Student: This site on a MADF domain-containing protein from Coccinellidae mixes greasy helical surface with exposed carboxylates. How can an antibody cover the first without stranding the second away from water?

The target is: MELNGKQVLVLIDLYQERRLLWDSSDSQHKLKNQRHDSLTEIAVSFEVDKNEIERKWKNFTSHFWREKKKEAETKRTWSGADEPYVSKWFAYQPINFLGDKNKPSKTQDSTKRK

The starting Fv is: VH: QVQLQESGAELVRPGASVKLSCKASGYTFTSYSFNWVKQRPGQGLEWIGNINLLLDTLNYNQKFKDKATLTVDKSSNTAYIQLSSPTSEDSAVYYCTRLVRARDYWGQGTTLTVSA VL: DIQLTQSPALMSASPGEKVTMTCSASSSVDNIYWYQQKPRSSPKPWIYLTSKLASGVPARFSGSGSGTSYSLTISSMEAEDAATYYCQQFNSYPKTFGGGTKLELK

Here is the predicted structure of the unmutated complex.
């Protein structure tokens, strides 16, 4: 399955909404049935099998952590005058919730609730 | 709430092309595809095809590839199915469905009668 | 194409009986959706993602299964449960329905 940039961002949004899939402090994080159901819900939205979704997400998370490591290393090695590494990956900021333990879920407004 | 309003019942002569519509309304968080389903009297359900707005793809059941043409007007959030050269075998109820957050929603159905 | 075979095609149950119907896929799928249809009505979403009840569906209904074998169960038959039930897969194109199980009140 190949995704364009818009579709990558949609996939990231769907994962972000499902905290149990990415937040190890979530009470459901290790529950296999809950994880299966959440992943299947995402796969249904793309009308593909779950394995394709998981493969794509694994690639995105690997890419994110490589970019995060580069950023952290420039801050640790060069304090002061040097500019830190800034990722040029378009999905880096959208997926950054993986690296921010206390970052809130994507904002909702009242028109989207019951 | 998601609502699907299908066009009214149609009575057509064999060979006269017909176009059915399905207008989606209501508030949705994510809404990615329009699907069409056929049901002949006393028979089961057959998936005709969809437009997947997330993947920008158009998918047909091979059985219907030369019979049905699916389109969407995104500005009015309306899906269409056009049936070419209808025969009595095309007399059926046609449902539109839409997937929202893994739940699907069904229109009320449009009855097509192809008269002799 | 993934073919779905529902069994039995026709069954009867008395009030209070446990009802189980099956949906078998010709190859592995991730989940199955179920629909209830009564005469002169559109199909109603009944069970989604294999085991989750759609809004308004009584708790006596349940869905289960994995791979190629899925089932819908009614723990205690009620008169209003008499209907035709269809299964569907749609994570592999073409999307396909089972042939239906007609459940009648005995």
């Amino acid at each position: 399955m190949e995704l364009n940039g818009k579709q990558v961002l949609v996939l990231i949004d769907l994962y972000q909404e499902r905290r149990l899939l990415w937040d190890s402090s979530d009470s459901q994080h290790k529950l296999k049935n809950q994880r299966h159901d959440s992943l299947t819900e995402i796969a249904v939205s793309f009308e593909v099998d779950k394995n394709e979704i998981e493969r794509k997400w694994k690639n995105f998370t690997s890419h994110f952590w490589r970019e995060k490591k580069k950023e952290a290393e420039t801050k640790r090695t060069w304090s002061g005058a040097d500019e830190p590494y800034v990722s040029k990956w378009f999905a880096y900021q959208p997926i950054n919730f993986l690296g921010d333990k206390n970052k809130p879920s994507k904002t909702q407004d009242s028109t989207k609730r019951k | 709430q998601v609502q699907l309003q299908e066009s009214g019942a149609e009575l057509v002569r064999p060979g006269a092309s017909v176009k059915l519509s399905c207008k989606a309304s209501g508030y949705t968080f994510t809404s990615y595809s329009f699907n069409w389903v056929k049901q002949r009297p006393g028979q089961g359900l057959e998936w005709i095809g969809n437009i997947n707005l997330l993947l920008d793809t158009l998918n047909y059941n091979q059985k219907f590839k030369d019979k049905a043409t699916l389109t969407v007007d995104k500005s009015s959030n309306t899906a269409y199915i056009q049936l070419s050269s209808p025969t009595s075998e095309d007399s059926a109820v046609y449902y539109c469905t839409r997937l929202v957050r893994a739940r699907d929603y069904w229109g009320q159905g449009t009855t097509l009668t192809v008269s002799a | 194409d993934i073919q779905l075979t529902q069994s039995p095609a026709l069954m009867s149950a008395s009030p209070g009986e446990k009802v189980t119907m099956t949906c078998s896929a010709s190859s592995s799928v991730d989940n199955i959706y179920w629909y209830q249809q009564k005469p002169r009505s559109s199909p109603k979403p009944w069970i989604y993602l294999t085991s989750k009840l759609a809004s308004g569906v009584p708790a006596r209904f349940s869905g289960s299964g994995s791979g190629t074998s899925y089932s819908l169960t009614i723990s205690s038959m009620e008169a209003e449960d008499a209907a035709t039930y269809y299964c569907q897969q749609f994570n592999s194109y073409p999307k396909t329905f089972g042939g239906g199980t007609k459940l009648e009140l005995k």

Tutor: Bear in mind that every structure and outcome here is a model's prediction, unverified by measurement. Numbering is sequential along each chain. HC and LC mark the binder's heavy and light chains, and unmarked residues are the target's. Each variant is compared with the reference, the best design so far.

Student: Does HC S31I with LC N31A tend to improve or spoil predicted binding?

Tutor: It is predicted to improve it, and becomes the reference. The serine has no steady contact, whereas isoleucine rests on V10 and L14. LC A31 largely gives up the asparagine's contact with T40. Covering hydrophobic surface plausibly outweighs that loss.

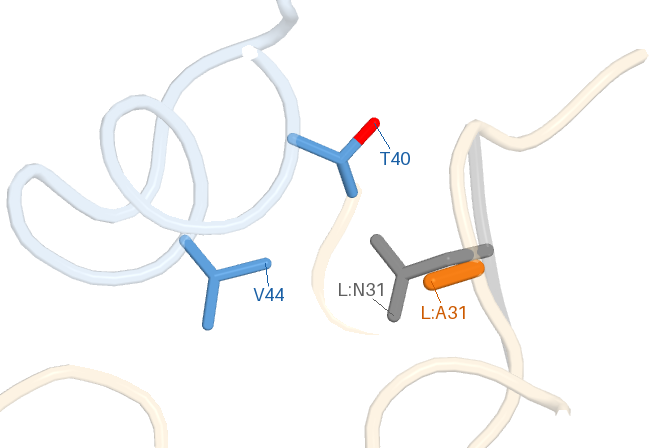
LC N31A near T40 and V44, with the old side chain gray, the new one orange and target residues blue. These views use one predicted model apiece and draw its polar contacts as dashes; the description keeps to bonds found in a majority of the models.

Student: Is the HC N50Q, HC L54E variant predicted to bind more strongly?

Tutor: No, it is predicted to bind more weakly. HC Q50 keeps the hydrogen bond to E47. But HC L54 lies against V10 and F46, its backbone bonded to Q7, while glutamate only grazes K6. A charge probably suits that greasy patch poorly.

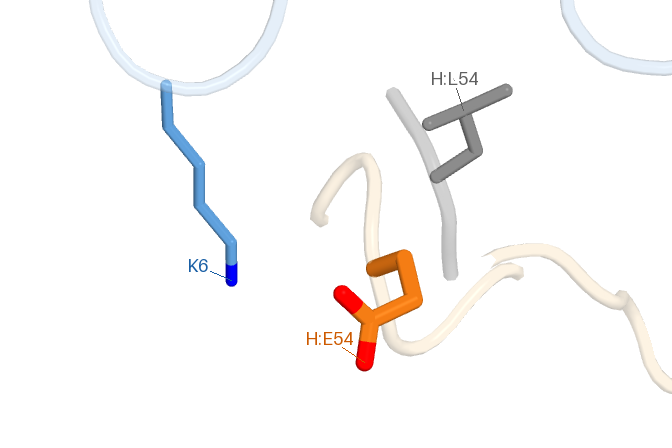
HC L54E near K6, with the old binder laid onto the new pose.

Student: Would LC L49F with LC K95E be preferred over the reference?

Tutor: No, the reference is expected to bind better. Phenylalanine keeps the leucine's contact with T40 but loses E41. Reversing LC K95's charge removes its salt bridge to E47. The pose shifts, and HC S33 and HC N50 release E47 too, perhaps reflecting repulsion between the acids.

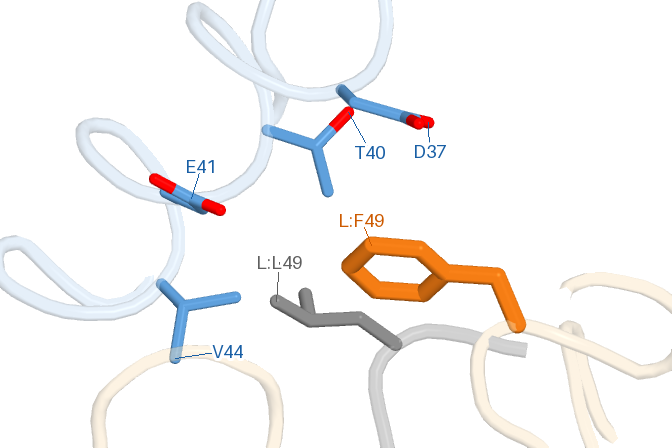
LC L49F beside D37, T40, E41 and V44.

Student: What does HC S33L with LC N91Q do to computed affinity?

Tutor: It lowers predicted affinity, and the binder sits differently. Leucine cannot make the serine's hydrogen bond and only skims V44 and E47. LC Q91 loses the asparagine's faint contact with V48 and D49. Either larger side chain may fit badly.

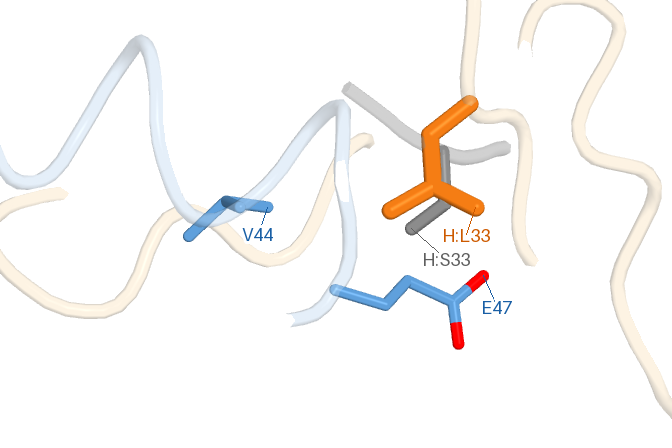
HC S33L near V44 and E47, with the old binder laid onto the new pose.

Student: Is HC S33F with LC Y33L expected to bind less or more avidly?

Tutor: Less avidly, in the model. Phenylalanine trades the E47 bond for contact with V44 and S45, and LC L33 loses the tyrosine's light touch on V44. The pose moves and HC N50 also releases E47, suggesting little room for a ring.

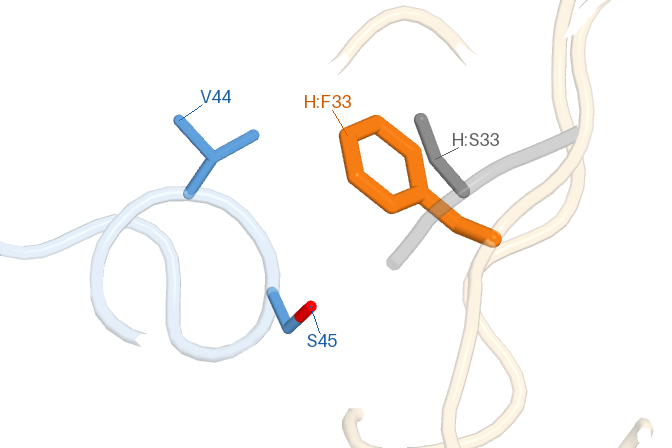
HC S33F near V44 and S45, with the old binder laid onto the new pose.

Student: Do HC L54N and HC A102P improve or spoil modelled binding?

Tutor: They are predicted to spoil it badly. HC N54 retains the backbone bond to Q7 but leaves V10 and F46. Proline keeps the alanine's contact with E41 but drops V44. Losing hydrophobic contact in both places is a likely cause.

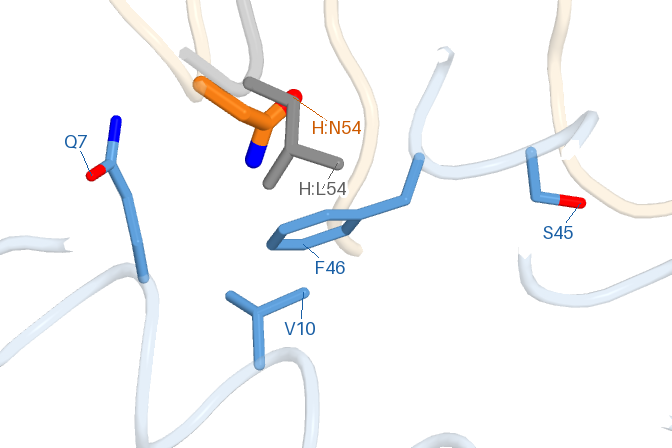
HC L54N beside Q7, V10, S45 and F46.

Student: Is the HC L55S, HC R101K variant predicted to bind more strongly?

Tutor: No, its predicted binding is weaker, with a shifted pose. Serine gives up the leucine's F46 contact and Q7 backbone bond, touching M1 instead. Lysine keeps the arginine's charge but not its salt bridge to E17, so reach and geometry may matter.

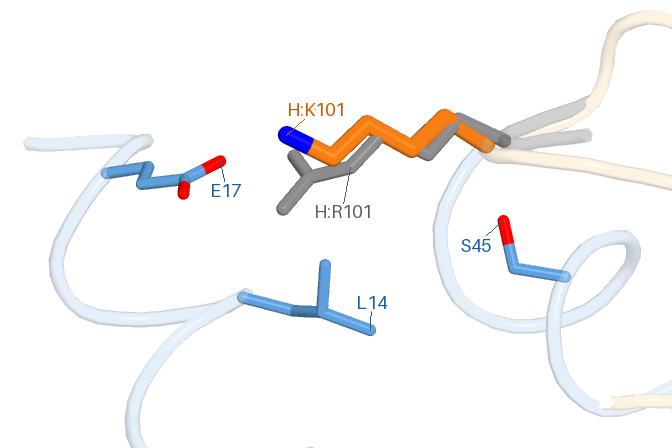
HC R101K beside L14, E17 and S45.

Student: Would HC N50F with LC Y93D be preferred?

Tutor: No, the reference is predicted to bind far better. Both original side chains hydrogen-bond to E47. The variant has no reliable pose, so I can only infer that a greasy ring and another acid make poor neighbours for that carboxylate.

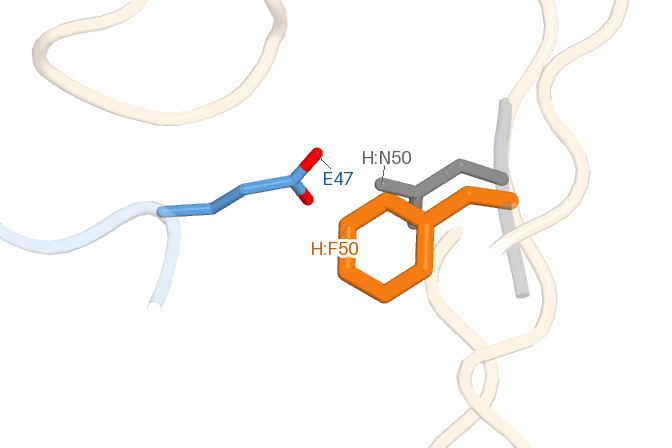
HC N50F near E47, with the variant laid onto the earlier design's pose.

Student: What do LC D30Q and LC K95N do to computed affinity?

Tutor: Nothing meaningful; predicted affinity holds steady and the reference stays. Glutamine keeps the aspartate's bond to the K50 backbone, adds one to the V48 backbone and touches D49. LC N95 loses the E47 salt bridge, while HC N52 picks up a bond to E47. Gains may offset losses.

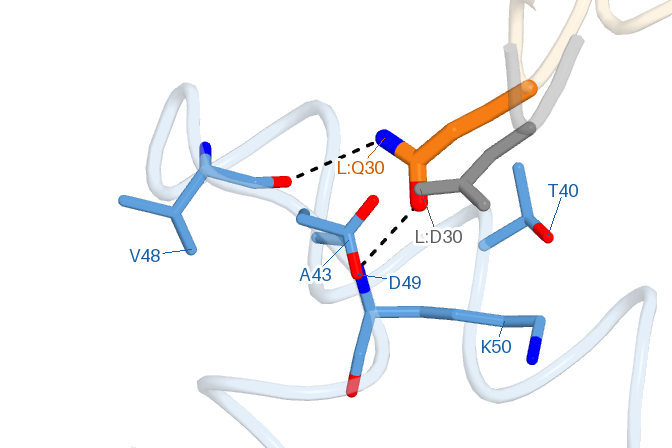
LC D30Q beside T40, A43, V48, D49 and K50.

Student: Is HC F29S with LC F90L expected to bind less or more avidly?

Tutor: More avidly, by prediction, so both edits carry forward. HC position 29 has no steady contact either way, and LC L90 only brushes V44, which phenylalanine presses against. HC N52 replaces HC S33 in bonding E47, and LC D30's backbone bonds to H36. The edited residues' contacts don't explain the gain.

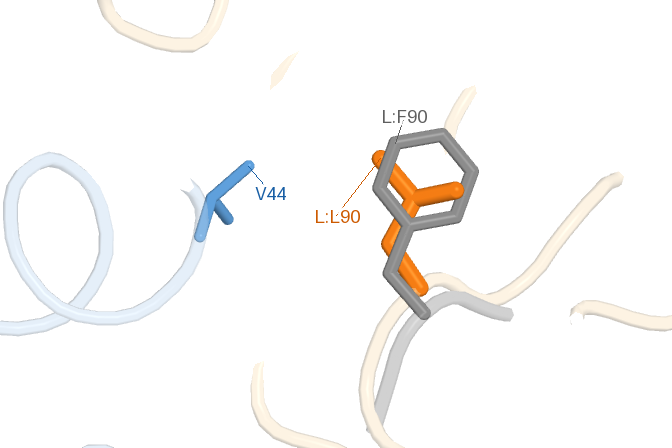
LC F90L beside V44.

Student: Does LC L49T with the reversal LC L90F improve or spoil predicted binding?

Tutor: It tends to spoil it in the model. Threonine touches D37 and T40 instead of the leucine's T40 and E41. Phenylalanine regains V44, and LC K52 forms a salt bridge with E41. Added contacts evidently need not help, and either edit could be responsible.

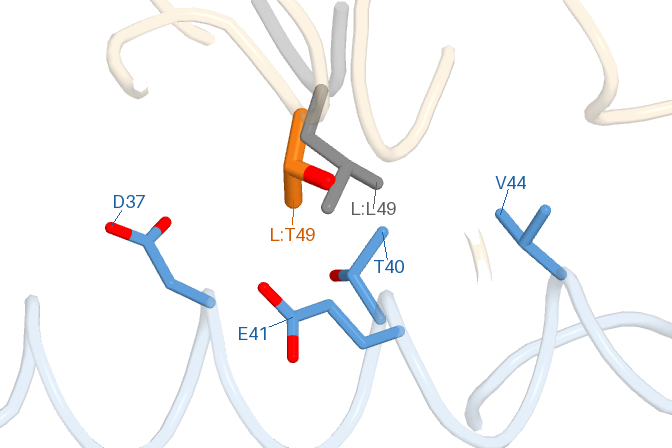
LC L49T beside D37, T40, E41 and V44.

Student: Is the HC I31V, LC D30R variant predicted to bind more strongly?

Tutor: No, its computed binding is far weaker. Valine, only one carbon smaller, loses the isoleucine's hold on V10, L14 and S45. Arginine loses LC D30's bonds to H36 and K50 and barely reaches T40, V48 and D49. Despite the acid nearby, positive charge brings no salt bridge.

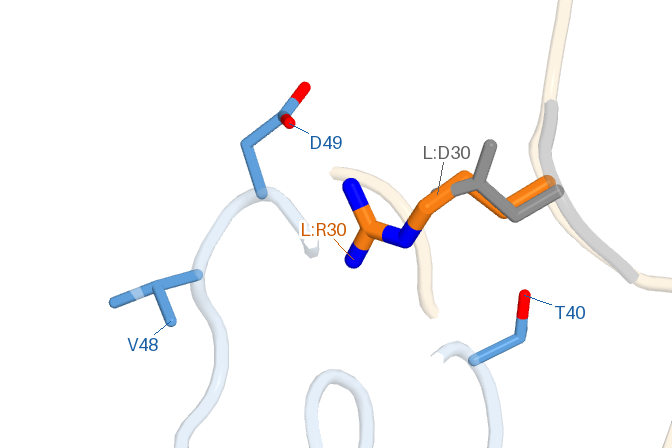
LC D30R near T40, V48 and D49, with the old binder laid onto the new pose.

Student: Would HC L55F with LC D30Y be preferred?

Tutor: No, the reference is expected to bind much better. Phenylalanine keeps F46 and adds Q7. Tyrosine bonds to D49 but forfeits the H36 and K50 bonds. HC N52 also leaves E47 and HC L99 leaves V44, so the rings may disturb the wider fit.

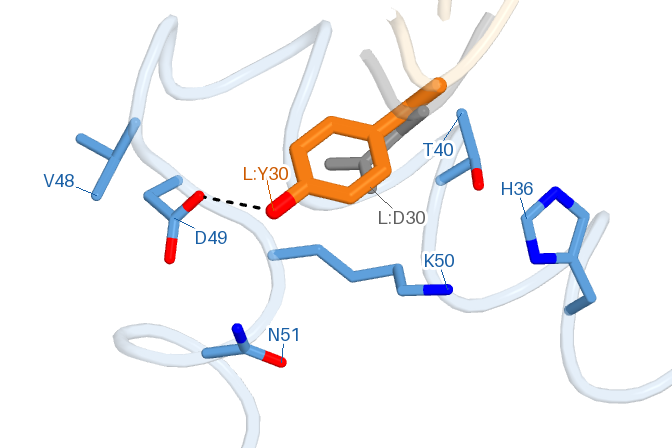
LC D30Y beside H36, T40, V48, D49, K50 and N51.

Student: What does HC S33R with LC Y33F do to modelled affinity?

Tutor: It lowers predicted affinity sharply. Where serine now only grazes E47, arginine forms a salt bridge and bonds to the V44 and S45 backbone. LC F33 sits closer against V44 than tyrosine. These contacts don't explain the drop, though burying a bulky charge could be costly.

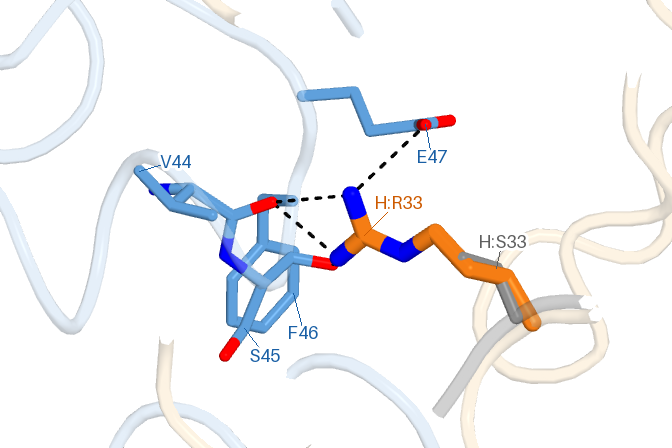
HC S33R beside V44, S45, F46 and E47, with the old binder laid onto the new pose.

Student: Is HC N52E with LC K95Y expected to bind less or more avidly?

Tutor: Far less avidly, the model suggests, and it finds no convincing pose. The asparagine hydrogen-bonds to E47 and the lysine pairs with its charge. Removing both while introducing an acid probably makes those surroundings repulsive.

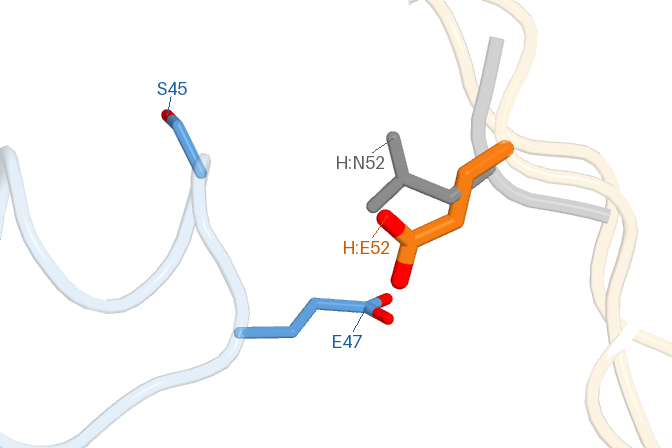
HC N52E near S45 and E47, with the variant laid onto the earlier design's pose.

Student: Do HC V100D and HC A102T improve or spoil computed binding?

Tutor: They are predicted to improve it, and both are kept. HC position 100 makes no steady contact before or after, and threonine touches E41 and V44 as alanine does. HC S33 regains E47, while HC N52 returns to the F46 backbone. Subtle loop repositioning is possible, but neither edit can take sole credit.

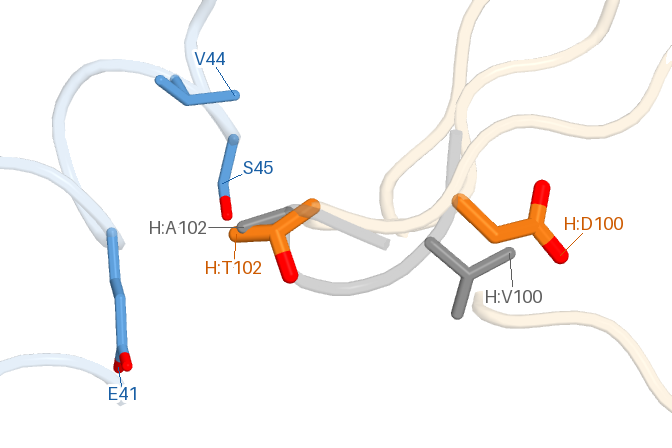
HC A102T and HC V100D with E41, V44 and S45.

Student: Which design is best overall?

Tutor: This one, carrying HC F29S, S31I, V100D and A102T with LC N31A and F90L. It is predicted to bind far better than the start, with a confidently modelled interface.

Its sequence is: VH: QVQLQESGAELVRPGASVKLSCKASGYTSTIYSFNWVKQRPGQGLEWIGNINLLLDTLNYNQKFKDKATLTVDKSSNTAYIQLSSPTSEDSAVYYCTRLDRTRDYWGQGTTLTVSA VL: DIQLTQSPALMSASPGEKVTMTCSASSSVDAIYWYQQKPRSSPKPWIYLTSKLASGVPARFSGSGSGTSYSLTISSMEAEDAATYYCQQLNSYPKTFGGGTKLELK

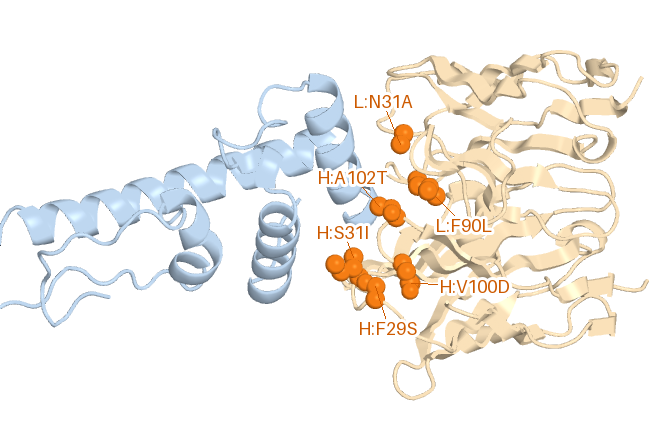
The whole final complex, with the target pale blue, the binder pale orange and side chains that differ from the start as orange spheres.

Student: So what does this target want?

Tutor: Edits come in pairs, so single positions remain inferences. The predictions favor aliphatic cover for V10, L14 and F46, from HC I31, HC L54 and HC L55. Around E47 they favor hydrogen-bond donors: HC S33, HC N50 and LC Y93, with HC N52 alongside. LC K95 adds a salt bridge, though one variant holds steady without it.

They also favor HC R101 facing E17, threonine or alanine at HC position 102 against E41 and V44, leucine at LC positions 49 and 90, and aspartate or perhaps glutamine at LC position 30 for the K50 backbone. They disfavor acids around E47, polar replacements for the HC leucines at 54 and 55, and bulk at HC position 33 or LC position 30, even when it makes new contacts.